Fitting an antibody to a helical face of a Rop family protein

The surface our antibody covers is built from helices, with acidic and basic side chains set among a few greasy ones. It belongs to a bacterial Rop family plasmid primer RNA-binding protein. The structures and binding outcomes here are all computer predictions, with nothing measured at the bench.

Here is the target: METEDTKAKLKKLNAQATGLKMDLHDLAEDLPTGWERIREVAEKTYQAYHDLDALRKQMAEADG

And here is the starting antibody Fv: VH: EVKLEESGGGLVQPGGSMKLSCAASGFTFSDERMNWVRQSPEKGLEWVAEIRTKEENYAIYYAESVKERFTILRDDSKSSVYLQMNSLRAEDTGIYYCSRDPYNPDTGGPHLFDVWGAGTTVTVSS VL: DIQMTQSPTSLSASVGETVTITCRTSENIEEMLTWYQQKQGKSPQVLVYNADDLEDGVPSRFSGSGSGTQYSLKINSLQPEDFGTYYCQHLYGTPYTFGGGTKLEIK

The two are predicted to dock like this:
């Protein structure tokens, strides 16, 4: 029921976070080239995982 | 209409050089990651190289098999991506496709090669 | 490099049958997998991305599934236009390797 929409949102956030994780990984592999982008890429990755964790917590709280 | 058109293929001797071109139209080329993929009967589809966007400092990645012999380049003002191939070997023979990856590095997706050209054939033979 | 093992290498089936093609990866690719169809003499075209998201315009008889290191493409009720070669590819960091392909022949 409502869990179908929530599962779809979780899947989308997971895919986005994984993409940004791999951008961070690729940047690290290319260092010292691109060191100027470290903070930007890390912040995007952090925000993606923060949003993912927040959704997981909401889902656990709504289980009642 | 979104299109990619490769050109520059042909016959070349081992040890020779060749430059492939890919002209893009119908989309904002400068916002898109671009790739070269080749295909041969022996190896099937094989990713060759990627060049990322200006926002990503034009980061470049190569397959190990072509590293130090091939150079990927883009010219955003001409909506074009290129592949300079040096020290060519028989195993470089194949159809070369350029492809678009619409991945958005600001949001993290989606990641796929959604548009391909028709390909240009490279034959490395004596 | 992540190895992509596709099976079967080739397959014959009749119109109306259901077939499944599999792609096994040497490490977890966290569902960053795309399926392509290539018809004879043409370039590849996307069917499914992110393991199970159907590309716009692709018939709903195609579906993807899987996670971790095991993925599948299912084709329900095969049509004559479905014959060709199918490839998986991971997009989990460079190099973006492809599976060896599955040739689908329709009787």
């Amino acid at each position: 029921m409502e869990t179908e929409d929530t599962k779809a949102k979780l899947k989308k956030l997971n895919a986005q976070a994984t993409g940004l994780k791999m951008d961070l990984h690729d940047l690290a592999e290319d260092l010292p080239t691109g060191w100027e982008r470290i903070r930007e890429v890390a912040e995007k990755t952090y925000q993606a995982y923060h949003d993912l964790d927040a959704l997981r917590k909401q889902m656990a709280e709504a289980d009642g | 209409e979104v299109k990619l058109e490769e050109s520059g293929g042909g016959l070349v001797q081992p040890g020779g050089s060749m430059k492939l071109s890919c002209a893009a139209s119908g989309f904002t080329f400068s916002d898109e990651r671009m790739n070269w993929v080749r295909q041969s009967p022996e190896k099937g589809l094989e990713w060759v190289a990627e060049i990322r966007t200006k926002e990503e400092n034009y980061a470049i990645y190569y397959a190990e098999s072509v590293k130090e012999r091939f150079t990927i380049l883009r010219d955003d003002s001409k909506s074009s991506v290129y592949l300079q191939m040096n020290s060519l070997r028989a195993e470089d023979t194949g159809i070369y496709y350029c492809s678009r990856d619409p991945y958005n590095p600001d949001t993290g997706g989606p990641h796929l090669f959604d548009v391909w050209g028709a390909g240009t054939t490279v034959t490395v033979s004596s | 490099d992540i190895q992509m093992t596709q099976s079967p290498t080739s397959l014959s089936a009749s119109v109306g049958e259901t077939v499944t093609i599999t792609c096994r990866t040497s490490e977890n690719i966290e569902e960053m997998l795309t399926w392509y169809q290539q018809k004879q003499g043409k370039s590849p075209q996307v069917l499914v991305y992110n393991a199970d998201d159907l590309e716009d315009g692709v018939p709903s008889r195609f579906s993807g599934s899987g996670s971790g290191t095991q993925y599948s493409l299912k084709i329900n009720s095969l049509q004559p236009e479905d014959f060709g070669t199918y490839y998986c590819q991971h997009l989990y960091g460079t190099p973006y390797t492809f599976g060896g392909g599955t040739k689908l022949e329709i009787k």

Numbering runs sequentially along each chain, without an antibody scheme. Antibody residues are marked heavy or light, and the others belong to the target. At the outset, the heavy chain meets target Gly19, Asp23, Asp26, Arg37 and Lys44, while the light chain covers Lys11, Thr18, Lys21 and Met22. We compare each mutant with the incumbent, the best design so far.

We begin with heavy aspartate 106 to threonine. Predicted recognition of the target is poorer, so the starting design stays. The aspartate, in CDR-H3, forms a salt bridge with target Lys44 while sitting near the like-charged Glu40. Threonine makes a backbone hydrogen bond to Gln16 instead. The bridge is apparently worth more than that bond and the relief from repulsion.

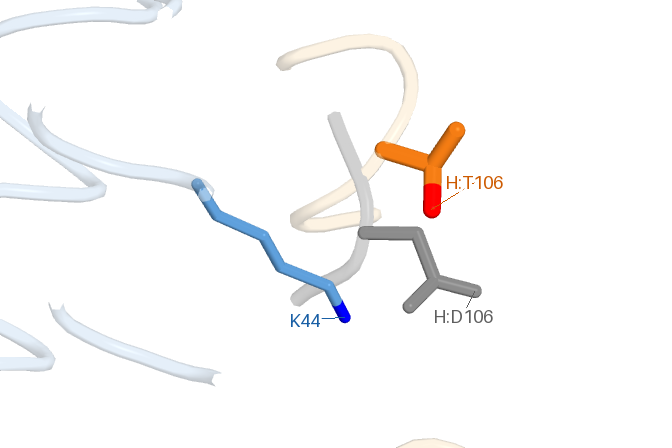
Heavy aspartate 106 to threonine beside target Lys44, with the old side chain gray, the new one orange and target residues blue. These views use one predicted model apiece and draw its polar contacts as dashes; some don't hold up in repeat predictions, and the text doesn't count them.

Next is light glutamate 30 to threonine, in CDR-L1. The predicted change in binding is a large decrease. Glutamate packs on target Thr18, hydrogen-bonds to it and pairs with Lys21. Threonine keeps only the packing, which suggests that this position needs reach and negative charge.

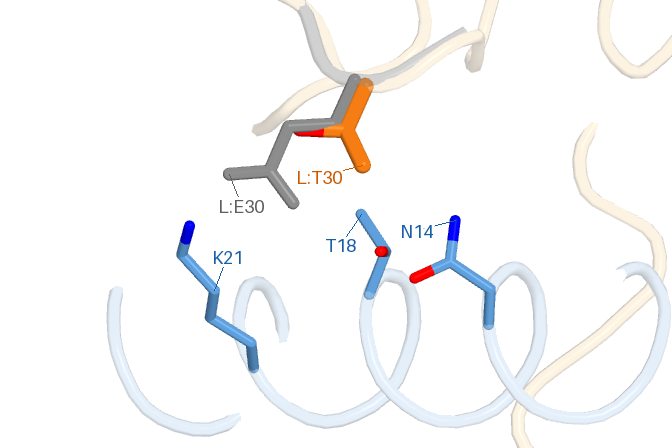
Light glutamate 30 to threonine, with target Asn14, Thr18 and Lys21.

Now take heavy tyrosine 103 to alanine with light glycine 93 to aspartate. The modelled bond with the target is far weaker than the incumbent's, and no reliable pose emerges. The tyrosine had lain against target Gly19 and Asp23, hydrogen-bonding to both, which alanine's methyl group cannot replicate. The glycine had grazed Met22 and Asp26, so an acid there might be repelled. Either swap could be responsible.

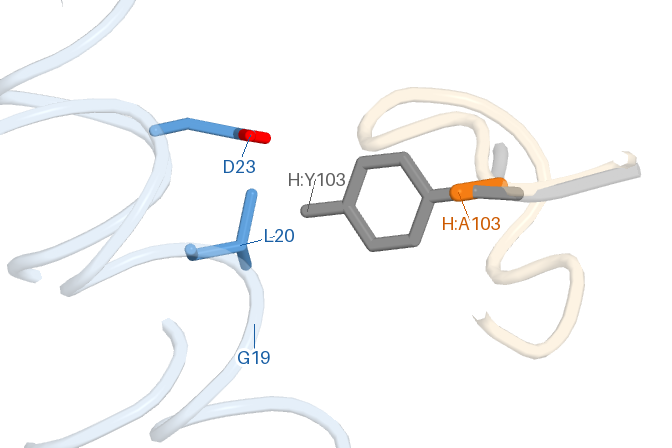
Heavy tyrosine 103 to alanine, laid onto the earlier pose, with target Gly19, Leu20 and Asp23.

We try heavy glutamate 55 to alanine with light glycine 93 to tyrosine. Recognition is predicted to improve, and this pair becomes the incumbent. Alanine, in CDR-H2, keeps the backbone hydrogen bond to target Arg37, shedding both a bridge to Lys44 and an awkward proximity to Glu40. The tyrosine, in CDR-L3, packs on Met22 and His25, where glycine offered almost nothing. Less repulsion and more buried surface are both plausible, and we cannot divide the credit.

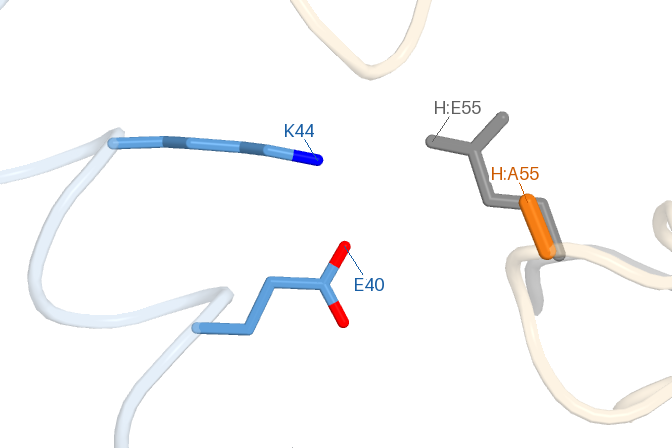
Heavy glutamate 55 to alanine, with target Glu40 and Lys44.

Then comes heavy asparagine 57 to serine, in CDR-H2. Computed binding is essentially unchanged, and the incumbent stays. Asparagine rests against target Arg37, whereas the shorter serine only brushes it, so this contact seems to contribute little.

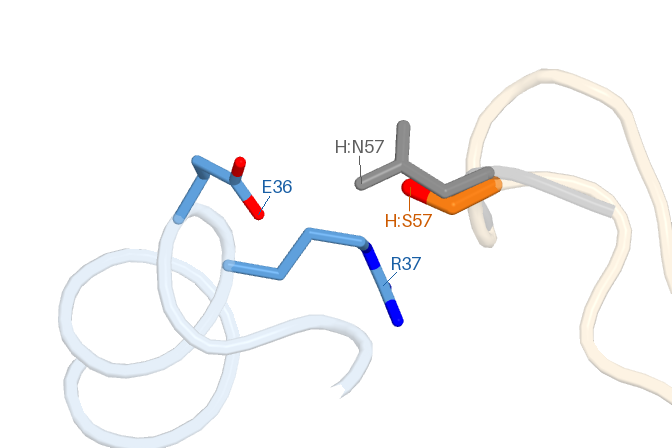
Heavy asparagine 57 to serine, with target Glu36 and Arg37.

The next mutant combines heavy asparagine 57 to glutamine with heavy aspartate 106 to threonine. We get a weaker predicted bond than the incumbent's. Glutamine still packs on target Arg37, while threonine again trades the Lys44 bridge for a backbone bond to Gln16. Heavy Tyr103 also loses its packing on Asp23. The threonine is the likelier cause, since it was unfavorable alone.

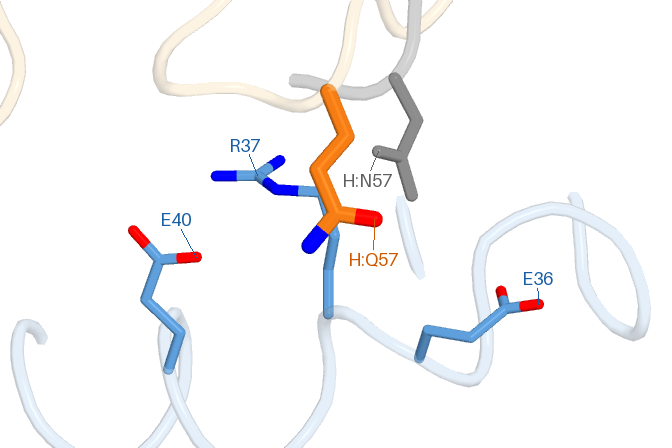
Heavy asparagine 57 to glutamine, with target Glu36, Arg37 and Glu40.

Consider heavy tyrosine 103 to glutamine with heavy aspartate 106 to tyrosine. Modelled recognition is much poorer. Glutamine scarcely reaches target Gly19, giving up the ring's packing and its hydrogen bonds to Asp23 and the backbone of Gly19 and Leu20. The new tyrosine hydrogen-bonds to Glu40 and leans on Lys44, but cannot form a salt bridge. Both losses probably matter.

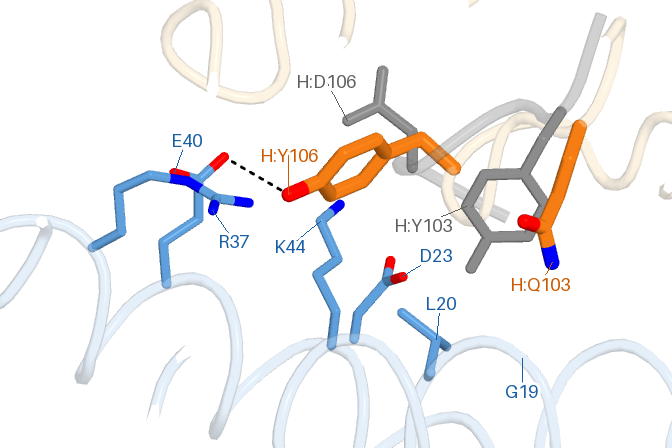
Heavy tyrosine 103 to glutamine and aspartate 106 to tyrosine, with target Gly19, Leu20, Asp23, Arg37, Glu40 and Lys44.

In CDR-L3, we take light tyrosine 92 to threonine. Predicted binding drops sharply. The ring spans target Thr18 and Met22, while threonine reaches only Met22. Next door, light Tyr93 comes off His25, and heavy Tyr61 loses a hydrogen bond to the Asp26 backbone. The large aromatic may therefore both cover the helix and help seat the antibody.

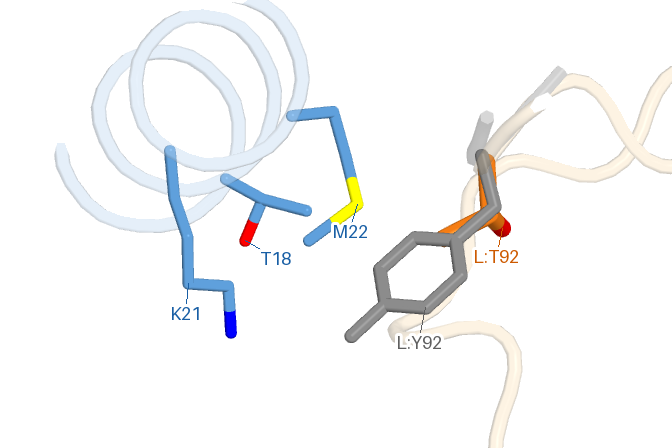
Light tyrosine 92 to threonine, with target Thr18, Lys21 and Met22.

Now we pair heavy proline 105 to tyrosine with light glutamate 30 to tyrosine. The bond is expected to be far weaker than the incumbent's. The proline, in CDR-H3, hardly engages the target, and its replacement packs on Leu20, Glu40 and Lys44 and hydrogen-bonds to Glu40. But light Tyr30 retains only the packing on Thr18, losing the hydrogen bond and the Lys21 bridge. That echoes threonine at this position and could explain the fall, leaving heavy Tyr105 unjudged.

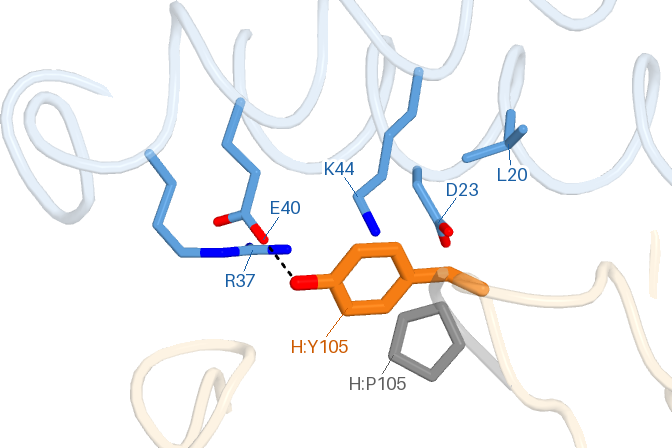
Heavy proline 105 to tyrosine, with target Leu20, Asp23, Arg37, Glu40 and Lys44.

Next we have heavy arginine 33 to aspartate with light tyrosine 92 to valine. Predicted recognition is much poorer, with no trustworthy pose. The arginine, in CDR-H1, had bridged to target Asp23, so reversing its charge would set acid against acid. Valine, like threonine, is probably too short to span Thr18 and Met22. Either could suffice.

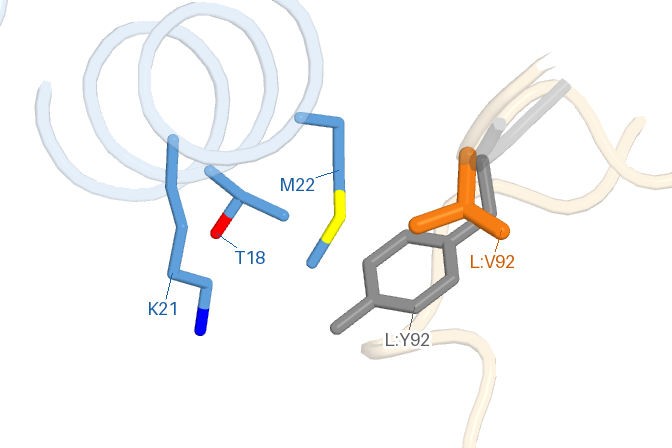
Light tyrosine 92 to valine, with target Thr18, Lys21 and Met22.

We turn to heavy arginine 52 to histidine with heavy threonine 107 to glycine. Computed binding increases, and both swaps enter the incumbent. The local contacts do not explain this. Histidine, in CDR-H2, gives up salt bridges to target Asp23 and Asp26, and position 107, in CDR-H3, only skims the target before and after. Elsewhere, some contacts with Arg37 go, but heavy Lys67 now bridges to Asp30, and heavy Pro105 packs on Leu20 and makes a backbone hydrogen bond to Gln16. The pair may let the antibody settle differently.

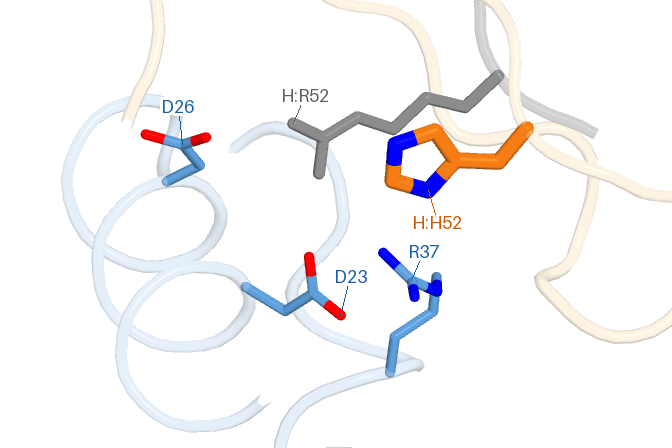
Heavy arginine 52 to histidine, with target Asp23, Asp26 and Arg37.

On this background we revisit heavy asparagine 57 to serine. The modelled bond is about as strong as the incumbent's, and we keep asparagine. This time serine preserves the packing on target Arg37. The outcome is similar with or without that packing, which points to a tolerant position.

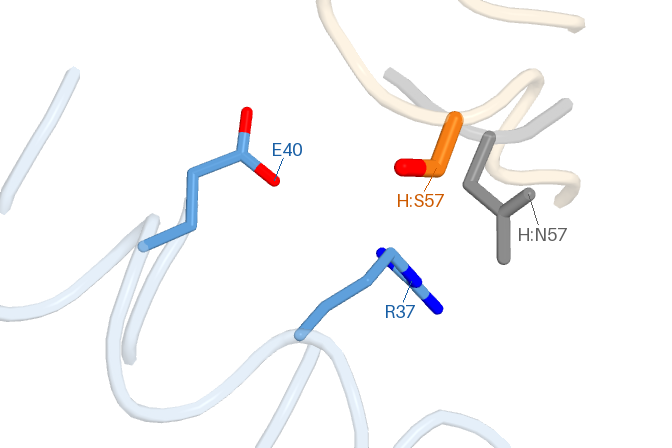
Heavy asparagine 57 to serine, with target Arg37 and Glu40.

Now comes light aspartate 53 to tyrosine with light tyrosine 93 to serine. Recognition is predicted to be far poorer, and the pose becomes uncertain. The aspartate, in CDR-L2, had paired with target Lys11, and the tyrosine had covered Met22 and His25. We remove a charge and a ring together, so neither can be singled out.

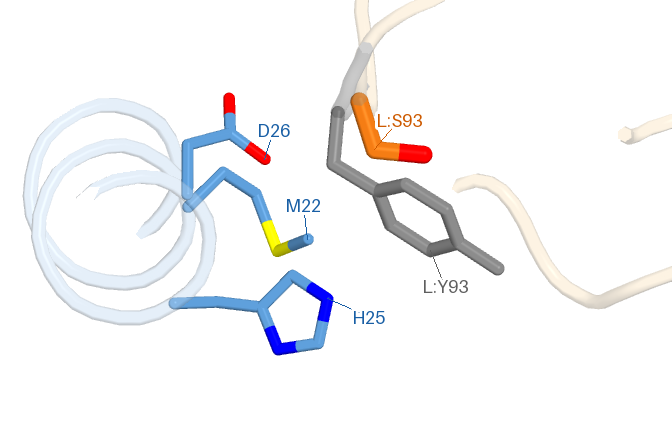
Light tyrosine 93 to serine, with target Met22, His25 and Asp26.

Take heavy glycine 107 to proline with light tyrosine 92 to arginine. The predicted change is a steep decrease in binding, again without a dependable pose. Glycine had only brushed target Lys12 and Gln16, but proline could constrain the loop. Arginine replaces the ring on Thr18 and Met22 with a positive charge near Lys21. Losing that ring was already costly alone, so the proline's share is unknown.

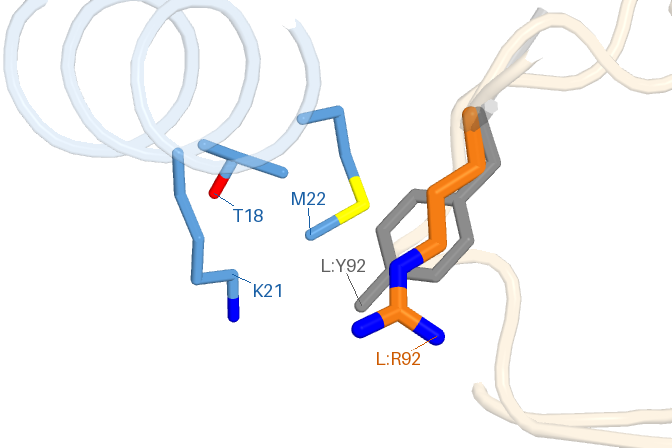
Light tyrosine 92 to arginine, laid onto the earlier pose, with target Thr18, Lys21 and Met22.

Then we try heavy proline 105 to glutamine. The computed bond is stronger than the incumbent's, and this mutant takes over. Proline's backbone hydrogen bond to target Gln16 goes, but glutamine keeps the packing on Leu20 and also packs on and hydrogen-bonds to Asp23. It seems to suit this spot because its carbon chain can lie on the leucine while its neutral amide donates to the acid.

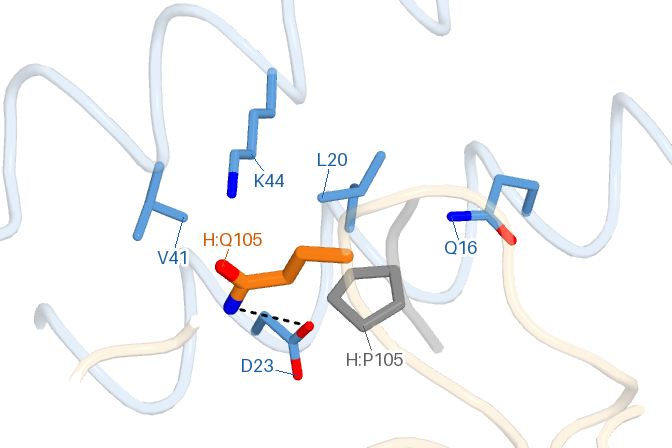
Heavy proline 105 to glutamine, with target Gln16, Leu20, Asp23, Val41 and Lys44.

We next combine light aspartate 52 to serine with light tyrosine 93 to leucine. Predicted recognition is much poorer. Serine, in CDR-L2, loses the bridge to target Lys11 and finds no lasting contact. Leucine holds His25 but lets go of Met22, and heavy Tyr61 loses a hydrogen bond to the Leu27 backbone. Once more, the Lys11 pairing and the ring are lost together, so their costs cannot be separated.

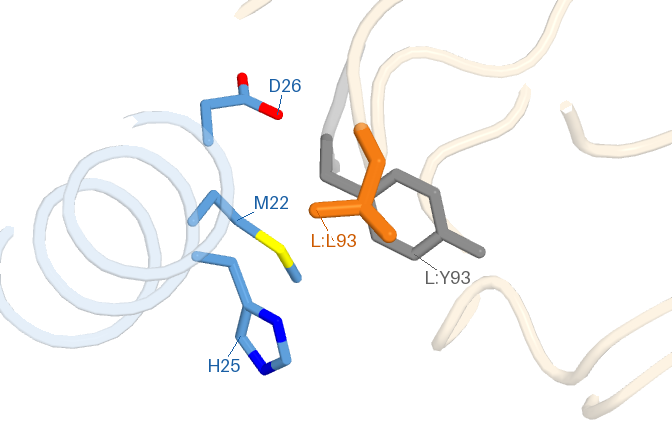
Light tyrosine 93 to leucine, with target Met22, His25 and Asp26.

That leaves the heavy Gln105 mutant as the best design overall, with a confidently modelled interface and predicted binding far better than at the start. It carries heavy arginine 52 to histidine, glutamate 55 to alanine, proline 105 to glutamine and threonine 107 to glycine, plus light glycine 93 to tyrosine.

Its sequence is: VH: EVKLEESGGGLVQPGGSMKLSCAASGFTFSDERMNWVRQSPEKGLEWVAEIHTKAENYAIYYAESVKERFTILRDDSKSSVYLQMNSLRAEDTGIYYCSRDPYNQDGGGPHLFDVWGAGTTVTVSS VL: DIQMTQSPTSLSASVGETVTITCRTSENIEEMLTWYQQKQGKSPQVLVYNADDLEDGVPSRFSGSGSGTQYSLKINSLQPEDFGTYYCQHLYYTPYTFGGGTKLEIK

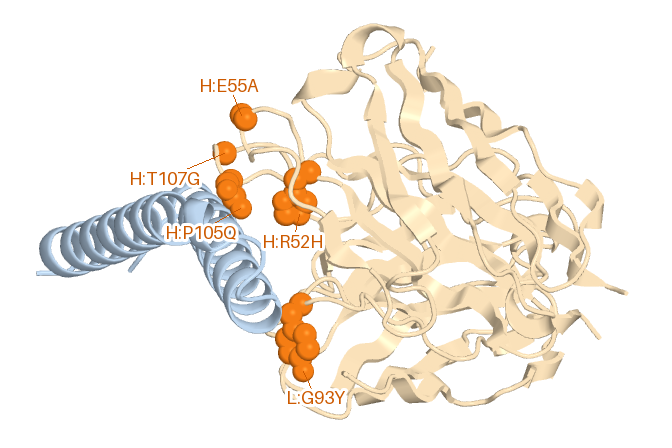
The whole final complex, with the target pale blue, the antibody pale orange and the side chains that differ from the start as orange spheres.

So what does this target want? The predictions favor aromatic rings laid along its helix: light Tyr92 over Thr18 and Met22, light Tyr93 over Met22 and His25, and heavy Tyr103 over Gly19 and Asp23. The evidence is cleanest for light Tyr92, since the other two only changed alongside a second swap. Beside Leu20 and Asp23, they favor glutamine at heavy 105, offering both packing and a hydrogen bond.

Around that center, they favor acids facing the target's lysines, most clearly light Glu30 at Lys21 and heavy Asp106 at Lys44. Light Asp52 and Asp53 at Lys11, and heavy Arg33 at Asp23, also look worth keeping, though none was tested alone. Heavy 57 accepts asparagine or serine.

The predictions argue against replacing those rings, neutralizing those acids or pointing a new acid at Asp23. Yet a salt bridge is not automatically essential: those of heavy Arg52 and Glu55 both disappear in paired swaps that improve predicted binding.